# A nanobody against a Chloroflexota response regulator

A helical tryptophan, with its broad, flat indole ring, was the most distinctive residue at the chosen site on the target, a response regulator transcription factor from a Chloroflexota bacterium. All structures here were predicted, and effects on binding were computed from those models rather than measured.

Target sequence: MVSFLQNWIGRSRSLALDTLTDREKQILILVAQGLSNTEIAKYLVISEKTVRNHITHILAKLGLSTRAELIATAWRNGWLTNL

Starting nanobody (VHH): EVQLVESGGGLVQPGGSLRLSCAASGVTFSGYAMGWFRQAPGKGREFVATHVNQGGGVRTNYADSVKGRFTISRDNAGNSVYLQMNSLRAEDTAVYYCLFLYFDPSYPGTYYLYWGQGTQVTVSS

Structure prediction before any mutation:
Amino acid sequence: MVSFLQNWIGRSRSLALDTLTDREKQILILVAQGLSNTEIAKYLVISEKTVRNHITHILAKLGLSTRAELIATAWRNGWLTNL
Amino acid sequence: EVQLVESGGGLVQPGGSLRLSCAASGVTFSGYAMGWFRQAPGKGREFVATHVNQGGGVRTNYADSVKGRFTISRDNAGNSVYLQMNSLRAEDTAVYYCLFLYFDPSYPGTYYLYWGQGTQVTVSS
Repeated sequence: MVSFLQNWIGRSRSLALDTLTDREKQILILVAQGLSNTEIAKYLVISEKTVRNHITHILAKLGLSTRAELIATAWRNGWLTNL
Repeated sequence: EVQLVESGGGLVQPGGSLRLSCAASGVTFSGYAMGWFRQAPGKGREFVATHVNQGGGVRTNYADSVKGRFTISRDNAGNSVYLQMNSLRAEDTAVYYCLFLYFDPSYPGTYYLYWGQGTQVTVSS
């Protein structure tokens, strides 16, 4: 059972977030919680290169430039919470 | 099982200070994000601050409205997070909620959000 998707879907109404795949949403959540690419790769059982590629795609889709910007935006917009 | 208990709220005059505390129990969570949100009367909950300590690095993030006035910190030895609030303004009046995100290592790809009961902060001139 993947509760990430249920919590995330209930939180976001942004059109930009609607362009993210389910895997991209998982990676966004983990990045915003401060996991390194190595930790994300281990947790999701994928390569670090794949993690980097997903992060690049997420940034482009959200119109953001940096990992720090992504983290700050996700928290400020309540993307990680049921608010 | 997981419980969050906020404390430190109260009534204070503009320009004053308060220190909020949030104690977590029921799980070892030193590697997970904790934060503060607040809810003013008639409004939704809004982000205040987060403290993230993953991979040995500390990252903090603040809402623009509190930057330079509020400081989030965390007890390395325990499951507590703090919010030092200085230079308080009337617009800071709200119920402040502690937040904890938990990853269950037995169910990869899942997480849970835990909220405290809230502590009232009132800034009144």

Numbering is sequential along each chain, with no antibody scheme applied. The tryptophan, target W75, met the binder's framework and all three CDR loops, while CDR3 also reached target Q33, L35 and Y43. Each mutant was built on the current lead, the best design up to that point, and compared with it. All mutations were in the binder.

## CDR2 and CDR3 around W75

The first mutant combined R59N, L101E and L113R. R59 in CDR2 had rested on target I71; in CDR3, L101 had touched target Q33, W75 and L80, and L113 target T81. Carrying these mutations, the binder was predicted to be severely impaired in binding. No reliable complex emerged. Placing charged glutamate in largely nonpolar surroundings may have been costly, but the mutations could not be judged separately.

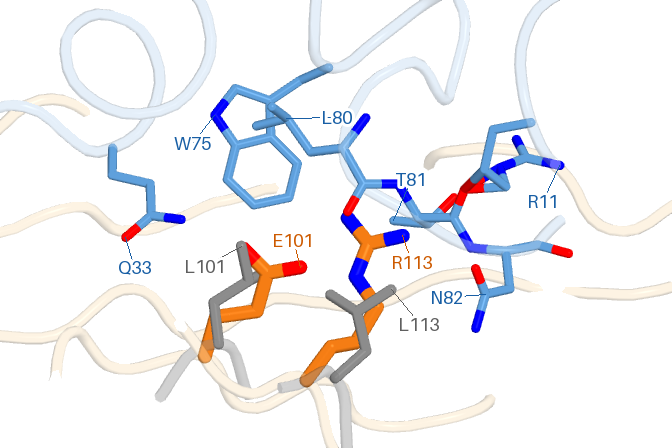
L113R and L101E laid onto the earlier pose near target Q33, W75, L80 and T81, with old side chains gray, new ones orange and target residues blue. The close-ups each come from a single predicted structure, whose polar contacts are dashed; the text follows the consensus of the predictions, so the two can differ.

Next came R59F, L113F and F103I, the last replacing a CDR3 ring that lay against target F4, L30, Q33, L35 and Y43. Given these mutations, the binder was expected to bind about as well as the current lead, which was retained. In a shifted pose, F59 added target A72 and F113 stayed on T81, while I103 lost F4 and L35. Gains and losses may have cancelled.

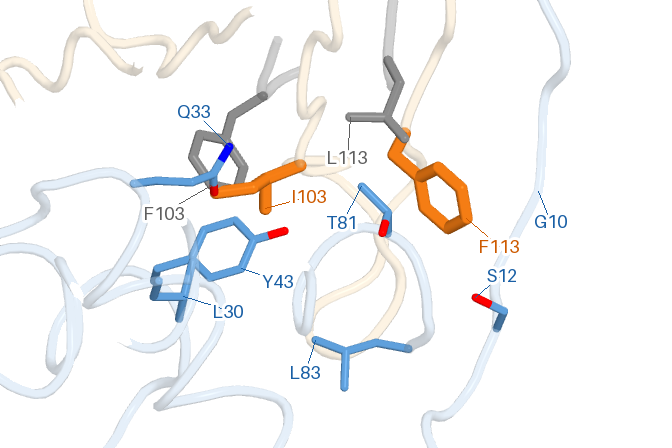
F103I and L113F with target L30, Q33, Y43 and T81.

T50W enlarged a CDR2 threonine that sat against target W75. It weakened predicted affinity. The mutant could not be placed with confidence, perhaps because a second indole had too little room there.

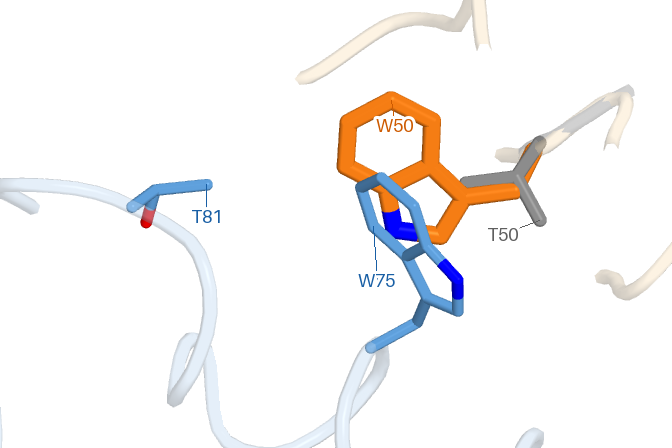
T50W laid onto the earlier pose beside target W75 and T81.

T50K, R59N and F103Y together altered the residues facing target W75, I71 and the L30–Y43 patch, respectively. Afterward, the binder showed a large loss in computed affinity. Again the binding geometry was uncertain. Lysine's length and charge could have suited the space beside W75 poorly, though all three mutations made their positions more polar or differently so.

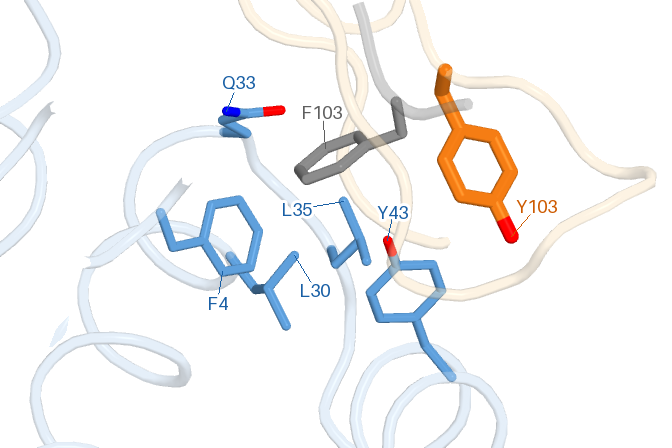
F103Y laid onto the earlier pose among target F4, L30, Q33, L35 and Y43.

## CDR3 and the Q33–Y43 surface

L101Y, G109W and T110Y put three aromatics into CDR3. L101 had lain by target W75 and L80, G109 had made a backbone hydrogen bond to target Y43, and T110 had grazed Y43 and the target's N terminus. The modelled effect on binding was detrimental. No dependable pose was found. The added bulk may have distorted the loop, especially as glycine allows backbone angles that other residues resist.

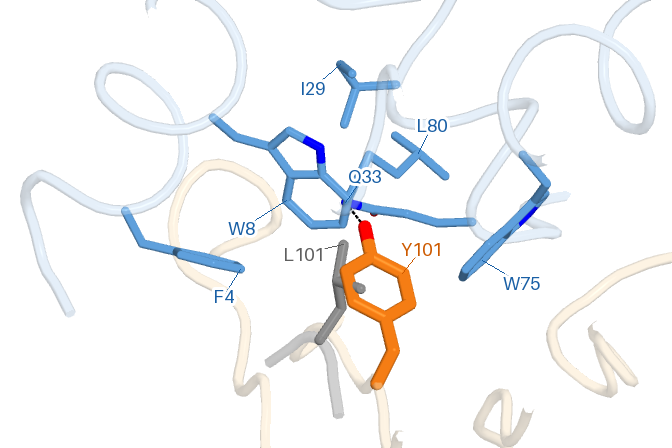
L101Y with target I29, Q33, W75 and L80.

Another mutant joined L101F to G55L and Y111I. G55 in CDR2 had only brushed target E39, whereas Y111 in CDR3 had contacted target F4, N7 and I29. With these mutations, the binder was predicted to bind far less tightly. Lacking a trustworthy complex, the model offered no contacts to explain why.

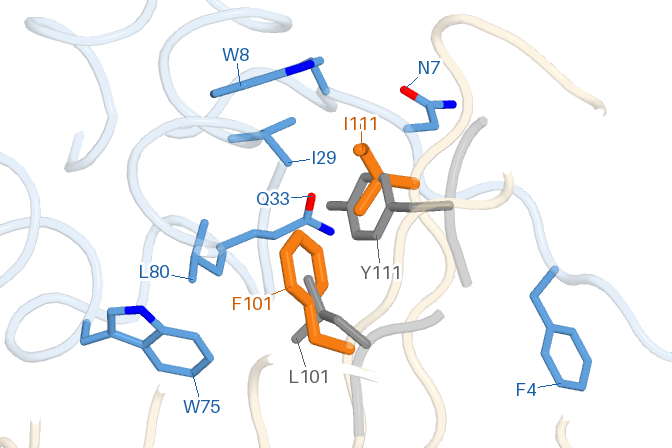
Y111I and L101F with target F4, N7, I29, Q33, W75 and L80.

T50V, R59I and F103W revisited the residues on target W75, I71 and the L30–Y43 patch. Carrying them, the binder was greatly improved in predicted binding and became the current lead. The pose shifted: V50 stayed on W75, I59 only skimmed I71, and W103 lay against Q33 and L35. Binder P108 gained contact with L35 and a backbone hydrogen bond to Q33, and framework N61 bonded to target R76. Valine replaces threonine's hydroxyl with a methyl, plausibly a better neighbor for an indole, but this mutant alone could not apportion credit.

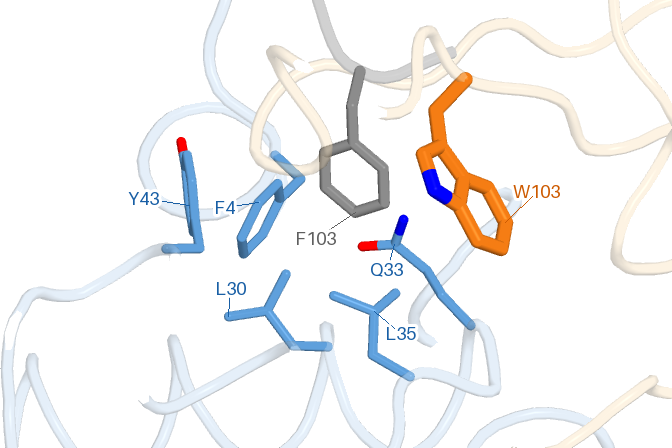
F103W with target F4, L30, Q33, L35 and Y43.

P108A, Y111F and L113M followed. In the new lead, P108 nestled against target L30, L35 and Y43 and bonded to Q33, Y111 hydrogen-bonded to the backbone of target L80, and L113 touched T81. Given these mutations, the binder was expected to bind much worse. A108 kept only a faint touch on Y43, and F111, lacking the hydroxyl, lost the L80 bond. Either loss could have outweighed M113's added contact with target L83.

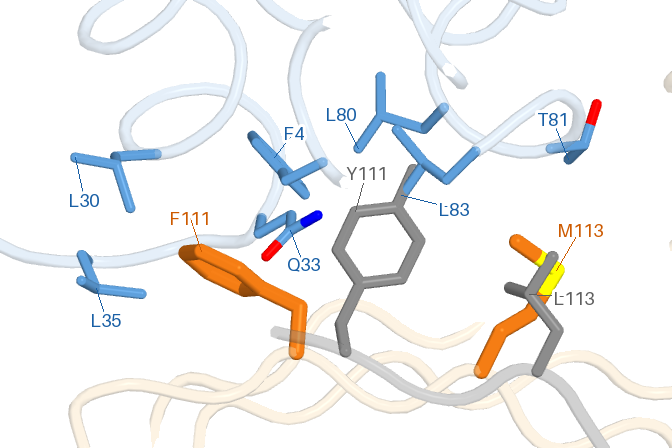
Y111F and L113M with target F4, Q33, L80, T81 and L83.

## The W75 and L80 patch

L101Y was then made alone, replacing a leucine that touched target W75 and L80. It weakened predicted affinity. Y101 kept both neighbors and hydrogen-bonded to target Q33, but binder P108 lost its own bond to Q33 and binder Y111 lost its hold on L80. The larger ring seemed to win one interaction by displacing others.

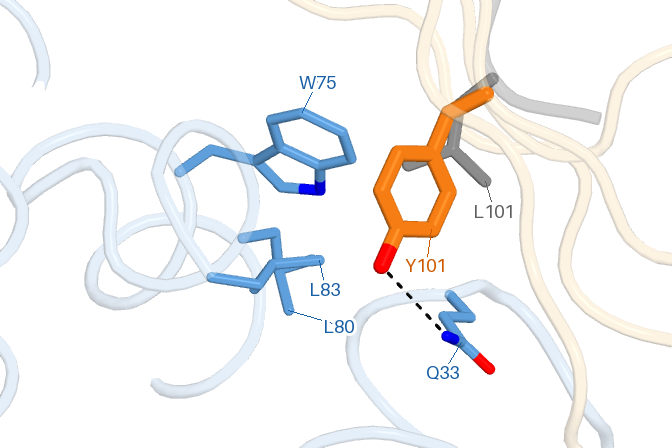
L101Y with target Q33, W75, L80 and L83.

L101F was next combined with N53G and L99G. N53 in CDR2 had lightly touched target Q33 and G34, and L99 in CDR3 had leaned on W75. Afterward, the binder showed a steep loss in modelled affinity. The pose moved, G99 made no lasting contact, F101 lost target L80, and binder P108 lost its Q33 bond. Stripping nonpolar cover from W75 probably contributed, and the added glycines may have loosened the loops.

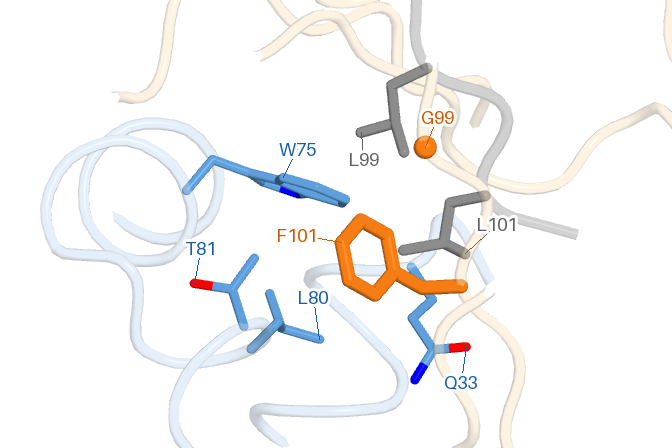
L101F and L99G with target Q33, W75, L80 and T81.

## The two sides of Q33

V52I added a carbon to a CDR2 valine that contacted target W75. Its predicted effect on binding was favorable, and the mutant became the current lead. I52 spanned target W75 and Q33, binder F37 gained contact with W75, and binder Q54 reached L35 and hydrogen-bonded to E39. The N61 bond to R76 and the W103 contact with L35 were lost. The longer side chain probably filled spare room and helped seat CDR2.

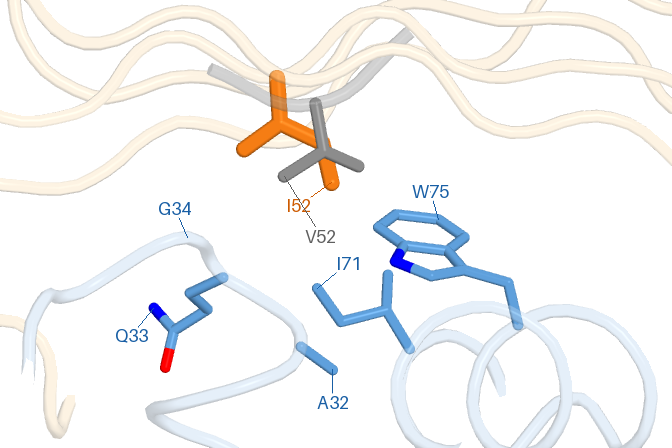
V52I with target A32, Q33, G34, I71 and W75.

L101Y was tried again in this background, where the leucine touched target L80. With it, the binder was predicted to bind much less tightly. Y101 again bonded to target Q33, while binder Y111 again let go of L80 and binder Q54 lost its bond to E39. A new hydrogen bond apparently could not pay for disturbing its neighbors.

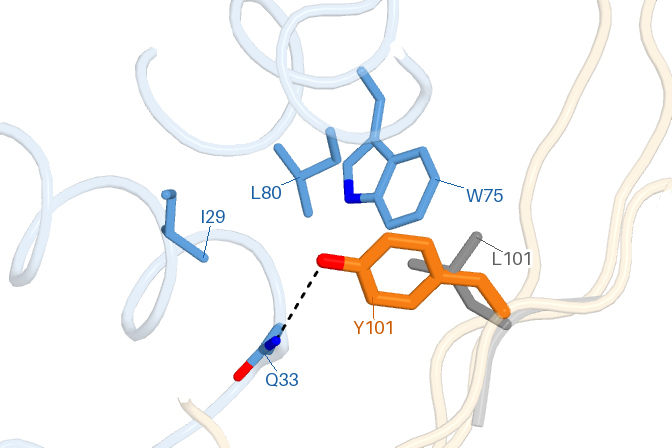
L101Y with target I29, Q33, W75 and L80.

I52K put a charged residue where isoleucine had bridged target Q33 and W75. Carrying it, the binder was heavily impaired in computed binding. No convincing complex was obtained. Burying an amine without an acidic partner is costly, which may explain why this spot preferred an uncharged chain.

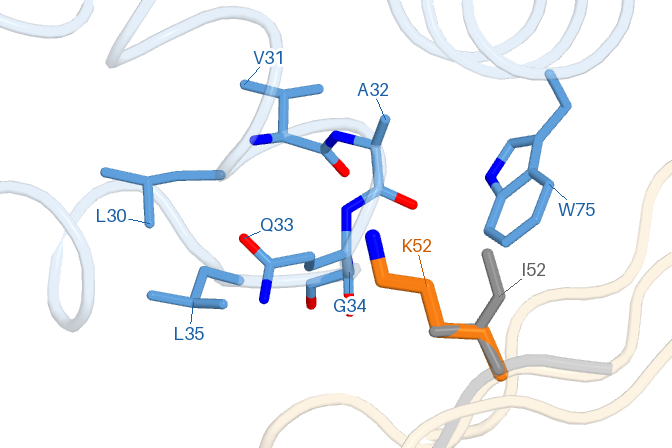
I52K laid onto the earlier pose near target A32, Q33, G34, L35 and W75.

P108Y replaced the CDR3 proline that fitted against target L30, L35 and Y43 and bonded through its backbone to Q33. Given this mutation, the binder was expected to bind far worse. Y108 instead contacted target Q26, Y43 and L44, and its backbone bond switched to Y43. Together with the P108A-containing mutant, this suggested that proline's compact, rigid ring held the loop against L30 and L35.

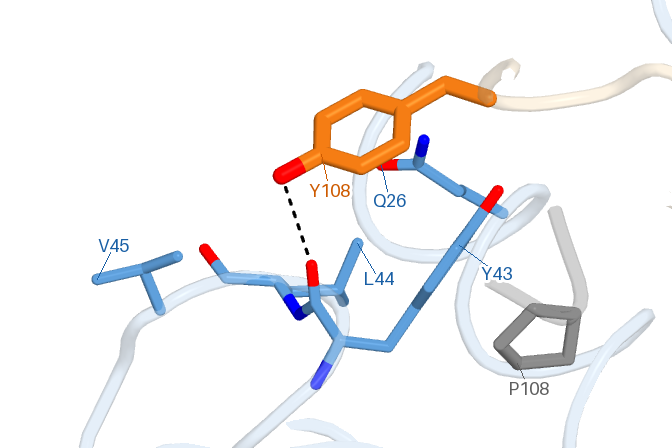
P108Y with target Q26, Y43, L44 and V45, the old binder laid onto the new pose.

## Binder position 50 and W75

V50Y placed a ring where valine had met target W75. It sharply weakened predicted affinity. Y50 reached target I71 and A72 as well as W75, but the pose shifted and binder Q54 lost both L35 and its E39 bond. As with T50W, bulk here seemed to hinder proper seating.

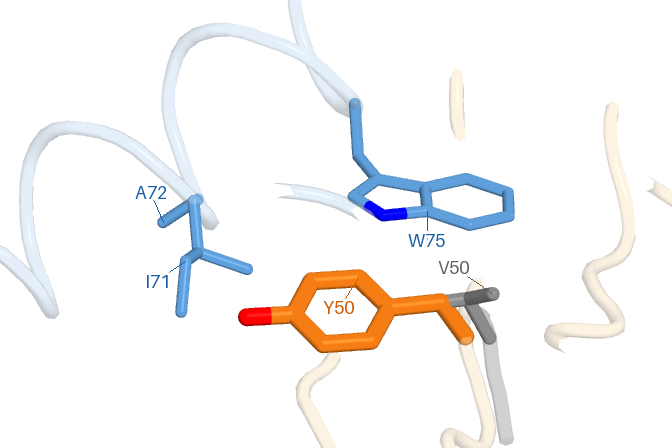
V50Y with target I71, A72 and W75, the old binder laid onto the new pose.

V50T restored the original threonine in place of the valine against target W75. Afterward, the binder showed a large loss in predicted affinity. T50 still touched W75, and binder W103 even regained L35, so the contacts did not explain the loss. Since the two side chains are nearly the same shape, the likely cost was burying a hydroxyl.

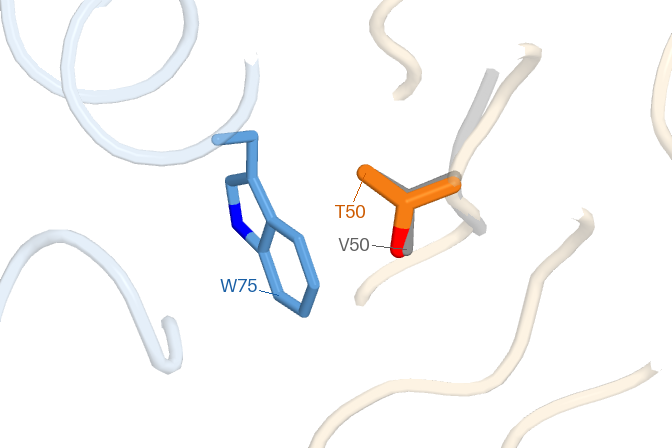
V50T beside target W75.

## What the target wants

The best design carried T50V, V52I, R59I and F103W. It was predicted to bind far better than the start, with moderate confidence in its interface.

Final sequence: EVQLVESGGGLVQPGGSLRLSCAASGVTFSGYAMGWFRQAPGKGREFVAVHINQGGGVITNYADSVKGRFTISRDNAGNSVYLQMNSLRAEDTAVYYCLFLYWDPSYPGTYYLYWGQGTQVTVSS

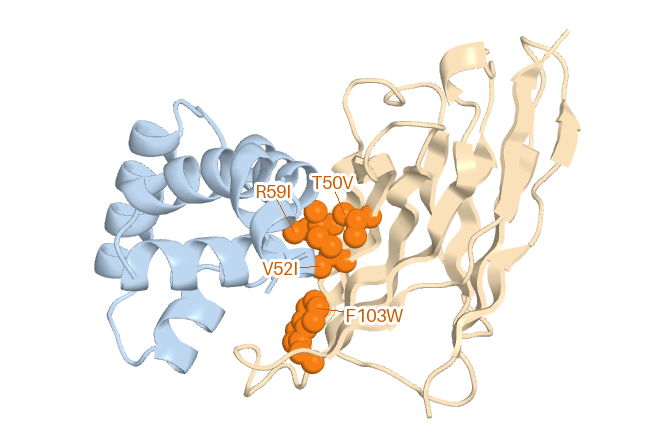
The whole final complex, with the target pale blue, the binder pale orange and side chains that differ from the start as orange spheres.

The predictions favored a snug, nonpolar surround for target W75: valine at binder position 50, isoleucine at 52 and leucine at 99, alongside A33, F37 and F47. In CDR3 they favored leucine at 101 beside target L80 and proline at 108 against L30, L35 and Y43. I59 and W103 belonged to the best design, but neither was tested alone.

Polar contacts completed the modelled interface. Binder Q54 bonded to target E39, D64 formed a salt bridge with R76, the backbones of P108 and G109 bonded to Q33 and Y43, and Y111 bonded to the backbone of L80.

The predictions disfavored large rings at 50, tyrosine at 101 or 108, a hydroxyl at 50 and lysine at 52. Extra contacts from a bigger side chain tended not to help when they displaced existing hydrogen bonds.